A binder to this site on the KH-like domain of the GTPase Der from Aromatoleum aromaticum has to satisfy several kinds of chemistry at once. The target's strands present positive charges beside a tyrosine ring and histidines, while a neighboring helix offers threonine, proline and glutamine. The problem is to cover the nonpolar faces of these residues while leaving their polar groups with partners.

Target sequence: VNLSTPRLTRTMQAALAKQAPPRHGVFRPKMRYAHQGGNNPPVVVIHGAALDHVPTSYVRYLERTFMEAFKLQGTPLRIQFRTAH

Starting minibinder, 84 residues: SDEELRKRIKRAANRIHIEIDRRLDRAEEKGLSKKAQAYLKLYGGFVMKVITISKENPKLAEKKLKKLKKKVKKLFKKIEKLEQ

All structures described here, and all gains, losses and ties, are computed estimates rather than measurements.

In the starting design, binder helix 1 surrounds target Tyr33 with His17, Ile20, Asp21 and Leu24. Its Asp21, Asp25 and Glu28 form salt bridges with target Arg32, and Glu28 also pairs with target Lys30. On binder helix 2, Lys41, Leu42 and Phe46 face the target's helix, while Met48, Lys49 and Thr52 meet its strands. Each mutant is made from and compared with the current lead, initially the starting design.

In terms of predicted binding, Asp25 to Trp with Gly45 to Gln makes the binder far inferior to the current lead. The mutant has no reliably modelled pose, so only the old contacts offer clues. Tryptophan cannot keep the salt bridge to target Arg32, and glutamine may crowd a spot where glycine just grazes target Thr5, Tyr33, Ala34 and His35. Either edit could be responsible.

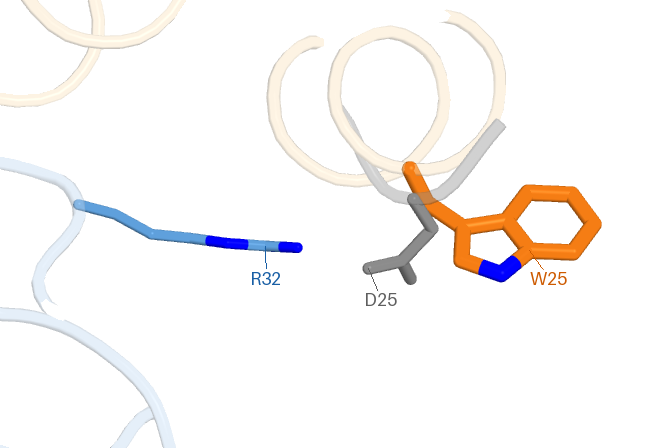
Asp25 to Trp near target Arg32, overlaid on the earlier design's pose, with the old side chain gray, the new one orange and the target's residues blue. In every panel, a dashed line is a polar contact in that particular model; a bond that most other predictions lack is treated as absent in the text.

Asp21 to Gln with Leu24 to Glu is predicted to strongly disfavor complex formation. Asp21 pairs with target Arg32 and hydrogen-bonds to target Tyr33, and Leu24 rests against both. The edits remove a well-partnered charge and put another at a nonpolar contact, which may be why no dependable pose emerges.

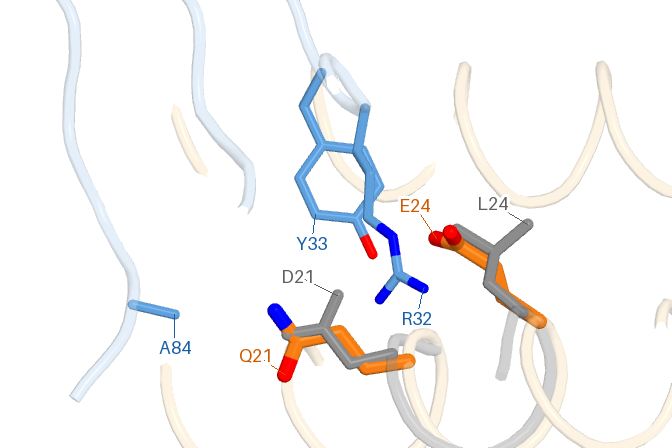
Asp21 to Gln and Leu24 to Glu, overlaid on the earlier pose, with target Arg32, Tyr33 and Ala84.

Asp25 to Tyr with Leu42 to Phe is expected to weaken the complex greatly. A neutral ring replaces an acid paired with target Arg32, and another replaces the leucine lying against target Thr5 and Pro6. The mutant's placement is uncertain, and the cost of lost charge cannot be separated from that of added bulk.

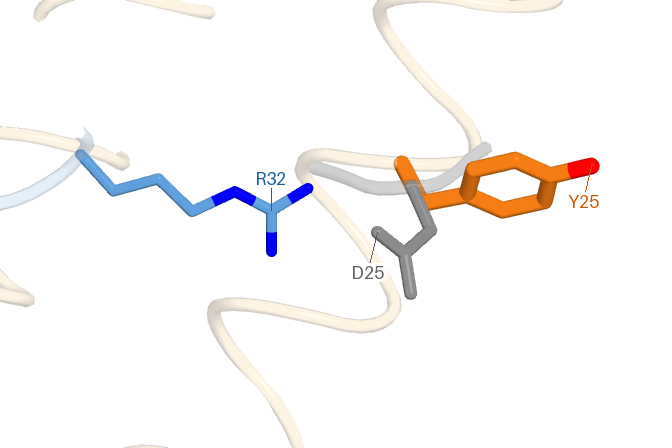
Asp25 to Tyr, overlaid on the earlier pose, with target Arg32.

For Leu42 to Tyr alone, the computed effect on binding is unfavorable. Again there is no trustworthy pose, but here a single position is responsible. The surface at target Thr5 and Pro6 seems to accommodate a branched aliphatic side chain better than a long, rigid phenol.

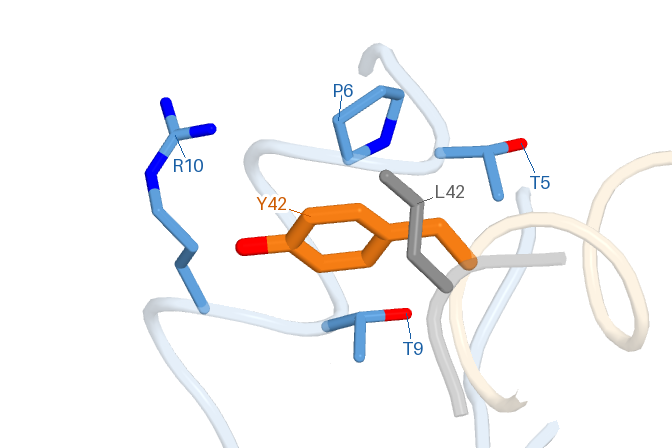
Leu42 to Tyr, with target Thr5, Pro6, Thr9 and Arg10.

Lys49 to Ala makes the binder inferior to the current lead in modelled binding. Alanine still touches target His35 but lacks lysine's hydrogen bond to the backbone of target Gln36. Elsewhere, binder Met48 gains contact with target His35 and binder Leu42 parts from target Thr5. The missing bond is a plausible cause, since a methyl group has no donor to offer.

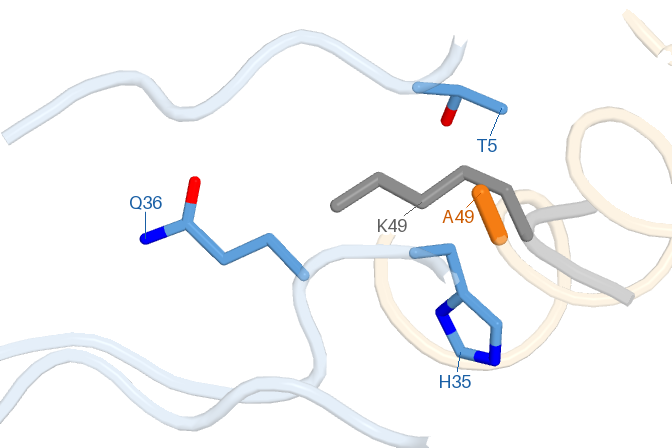
Lys49 to Ala, with target Thr5, His35 and Gln36.

Leu24 to Asp with Phe46 to His is computed to disfavor complex formation sharply, and leaves the pose unresolved. Leu24 covers target Arg32 and Tyr33, while Phe46 covers target Thr5 and Pro6. Both replacements are more polar and costlier to remove from water, so either patch could suffer.

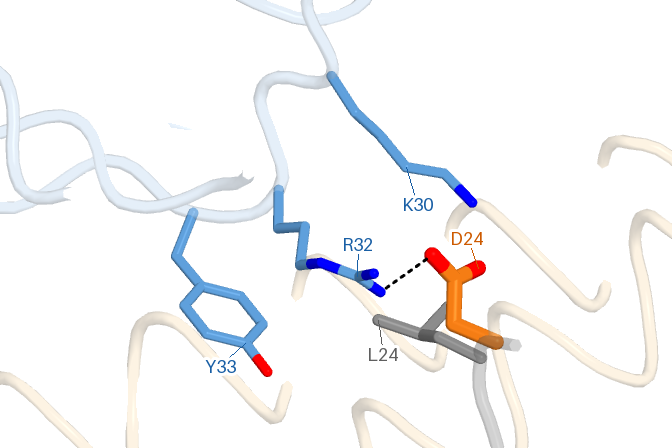
Leu24 to Asp, with target Lys30, Arg32 and Tyr33.

Glu28 to Leu is expected to make the complex much weaker. Glutamate bridges target Lys30 and Arg32, whereas leucine can compensate neither charge, and the mutant cannot be placed reliably. Because the edit stands alone, it suggests that charge pairing at this end of helix 1 is important.

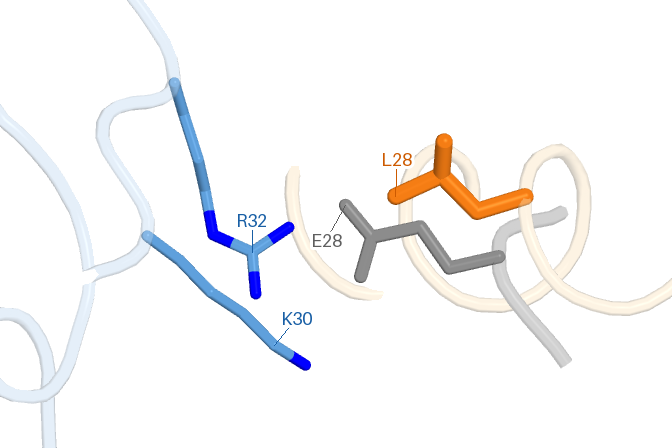
Glu28 to Leu, with target Lys30 and Arg32.

For Thr52 to Val, the predicted effect on binding is favorable. Threonine sits against target Gly37, whereas valine only brushes target His35, Gln36 and Gly37, so the contacts do not explain the gain. Exchanging a hydroxyl for a methyl keeps the shape and may lower the cost of shedding water. This mutant becomes the current lead.

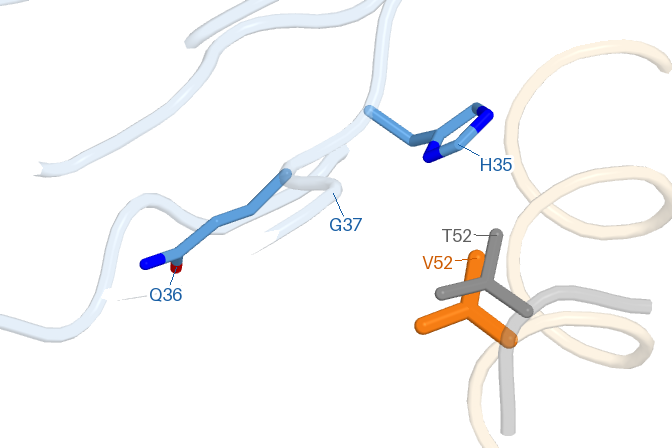
Thr52 to Val, with target His35, Gln36 and Gly37.

In terms of predicted binding, Lys41 to Arg makes the binder superior to the current lead. With Val52 present, Lys41 lies against target Arg32. Arginine instead touches and hydrogen-bonds to target Gln13, whose neutral amide is plausibly a better neighbor for a cation. On the binder's other helix, Asp21 adds packing with target Arg32, Asp25 pairs with target Lys30, and Glu28 loses its bridge to target Arg32. Arg41 is carried forward.

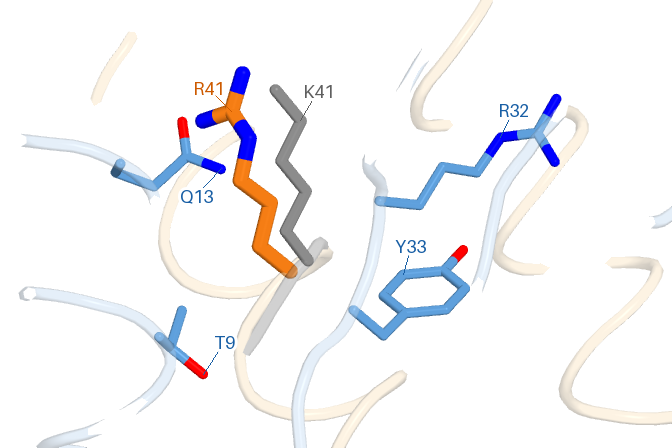
Lys41 to Arg, with target Thr9, Gln13, Arg32 and Tyr33.

Asp21 to Asn with Leu42 to Trp is predicted to disfavor complex formation heavily. Asparagine still hydrogen-bonds to target Tyr33 but gives up the salt bridge to target Arg32, and tryptophan keeps target Pro6 but loses target Thr5. Binder Ile20 and Leu24 also leave target Tyr33, and binder Lys49 releases target Gln36. New hydrogen bonds from binder His17 and Arg41 apparently cannot offset these scattered losses.

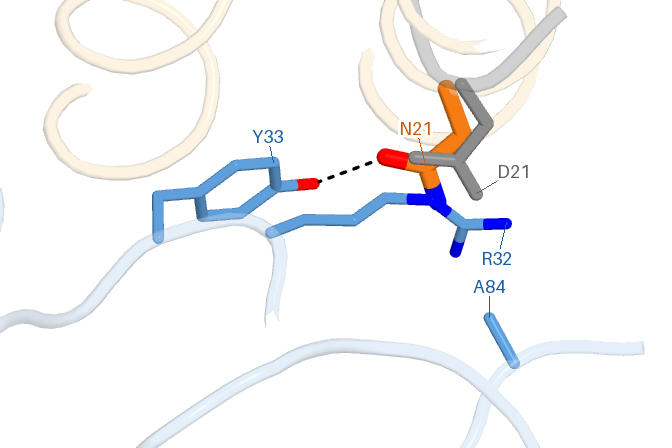
Asp21 to Asn, with target Arg32, Tyr33 and Ala84.

Ile20 to Leu with Asp21 to Ile is expected to weaken the complex severely, and yields no credible pose. The first edit reshapes a nonpolar contact with target Tyr33. The second removes the carboxylate that engages target Arg32 and Tyr33, chemically the larger change, although its share of the loss is unknown.

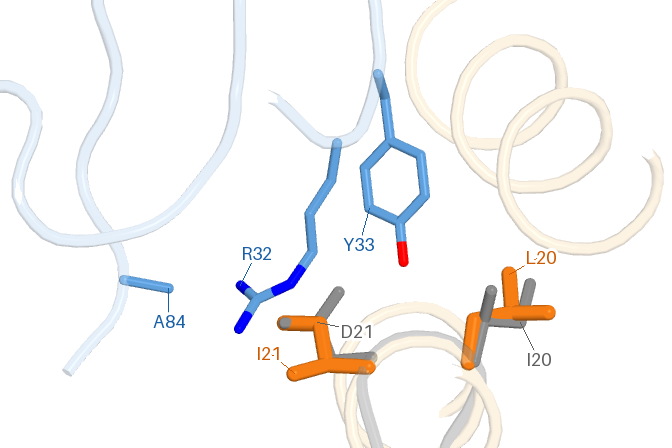
Ile20 to Leu and Asp21 to Ile, overlaid on the earlier pose, with target Arg32, Tyr33 and Ala84.

For Glu19 to Gln, the computed effect on binding is about neutral. Neither side chain makes lasting contact with the target. The contrast with binder Glu28 suggests that an acid on helix 1 matters through its placement more than through net charge. The current lead keeps Glu19.

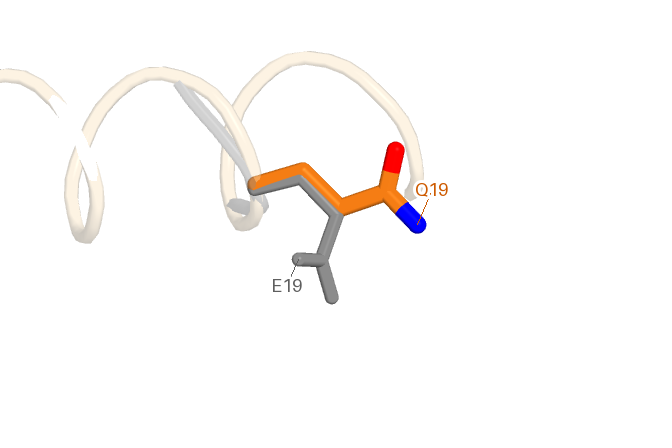
Glu19 to Gln, with no target residue near enough to draw.

His17 to Met with Phe46 to Leu makes the binder superior to the current lead in modelled binding. Methionine, like histidine, lies against target Tyr33, while leucine retains target Thr5 but not target Pro6. Binder Glu28 regains its bridge to target Arg32, and binder Asp21 loses its packing with target Arg32 and Tyr33 and a backbone hydrogen bond to the latter. A flexible thioether may suit the tyrosine ring, but neither edit can be credited alone. Both are carried forward.

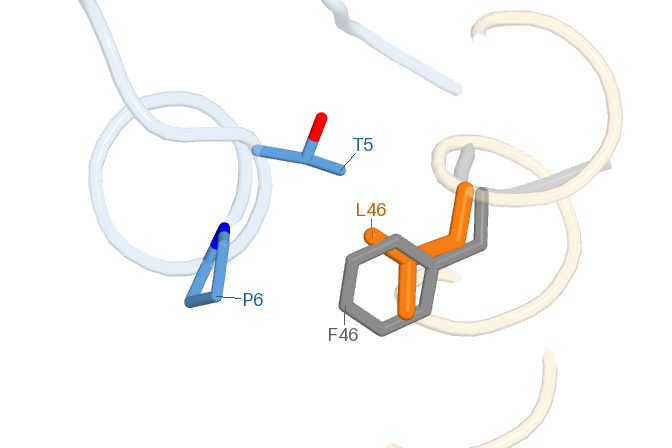
Phe46 to Leu, with target Thr5 and Pro6.

Leu46 to Tyr with Met48 to Gln is predicted to disfavor complex formation. Tyrosine reaches target Pro6 as well as Thr5, and glutamine preserves methionine's contact with target His47, but binder Lys49 loses its bond to the backbone of target Gln36. That loss, or the added polarity at either position, may outweigh the wider contact.

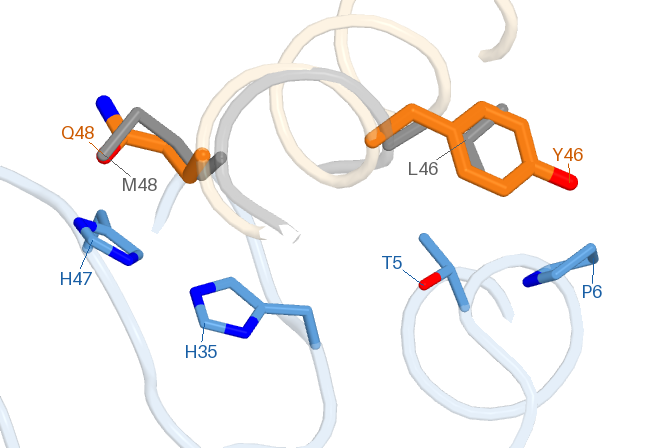
Leu46 to Tyr and Met48 to Gln, with target Thr5, Pro6, His35 and His47.

Met17 to Glu with Asp25 to Glu is expected to leave the complex far weaker, with no well-defined pose. The first edit puts a charge where methionine meets target Tyr33. The second keeps the charge facing target Arg32 but extends it by a methylene, which could spoil the salt bridge's geometry.

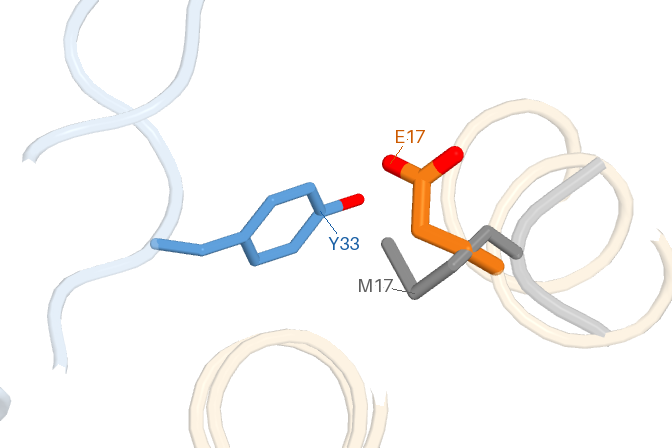
Met17 to Glu, overlaid on the earlier pose, with target Tyr33.

For Arg41 to Ala with Met48 to Arg, the predicted effect on binding is highly unfavorable. Alanine scarcely reaches target Gln13, against which Arg41 rests. Arg48 keeps target His47 and adds target His35, but brings positive charge to strands that already carry it. The links from binder Glu28 to target Arg32 and from binder Lys49 to target Gln36 also disappear, so the damage may have several sources.

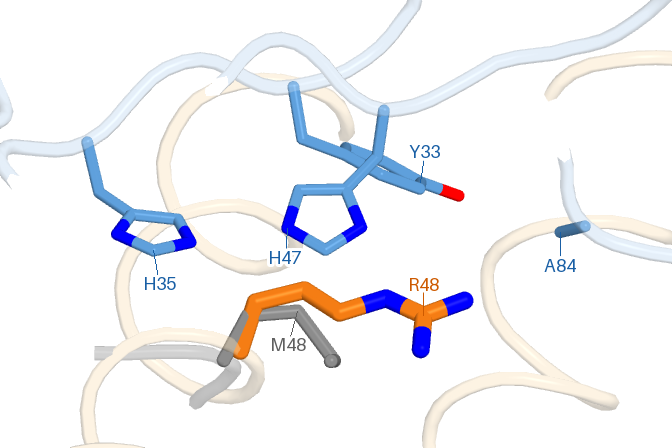
Met48 to Arg, with target Tyr33, His35, His47 and Ala84.

In terms of computed binding, Lys49 to Arg leaves the binder roughly on par with the current lead. Both residues lie against target His35 and hydrogen-bond to the backbone of target Gln36, so these long donors seem interchangeable. Binder Val52 settles against target Gly37 without evident benefit, and the edit is not kept.

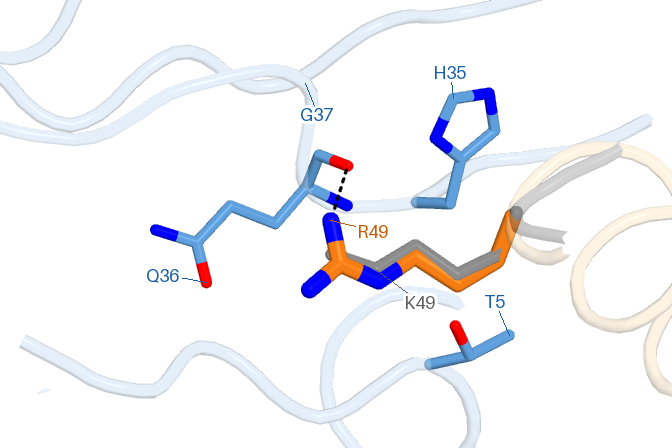
Lys49 to Arg, with target Thr5, His35, Gln36 and Gly37.

Lys49 to His with Ile51 to Pro is predicted to favor complex formation. Histidine preserves the contact with target His35 and the bond to target Gln36, and neither residue at binder position 51 steadily touches the target. Binder Val52 meets target Gly37, but it also does so in the neutral Arg49 mutant, so the contacts leave the gain unexplained. Proline usually disturbs a helix and might alter the shape of helix 2, though its effect is not isolated. Both edits are kept.

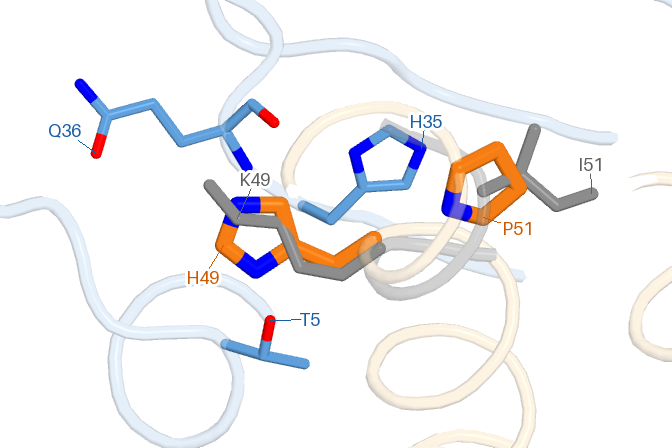
Lys49 to His and Ile51 to Pro, with target Thr5, His35 and Gln36.

This last mutant is the best design overall, with a confidently modelled interface and far better predicted binding than the start. It carries His17 to Met, Lys41 to Arg, Phe46 to Leu, Lys49 to His, Ile51 to Pro and Thr52 to Val.

Final sequence: SDEELRKRIKRAANRIMIEIDRRLDRAEEKGLSKKAQAYLRLYGGLVMHVPVISKENPKLAEKKLKKLKKKVKKLFKKIEKLEQ

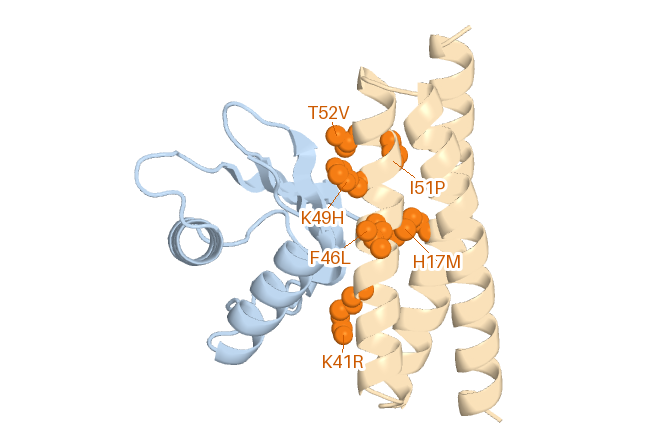
The whole final complex, with the target pale blue, the binder pale orange and side chains that differ from the start as orange spheres.

On binder helix 1, the predictions favor a row of acids beside a nonpolar patch. Asp21, Asp25 and Glu28 face target Arg32, with Glu28 also reaching target Lys30, while Met17, Ile20 and Leu24 cover target Tyr33. The evidence is most direct for Glu28, since the other positions change only in paired edits.

On binder helix 2, they favor arginine at 41 beside target Gln13, leucines at 42 and 46 against the start of the target's helix, methionine at 48 against target His47, a donor at 49 that reaches the backbone of target Gln36, and valine over threonine at 52. Met17 and Leu46 are supported only as a pair, as are His49 and Pro51. The predictions argue against neutralizing the interface acids, putting charged or polar groups at the nonpolar contacts, placing an aromatic ring at 42, or trimming position 49 to a side chain that cannot hydrogen-bond.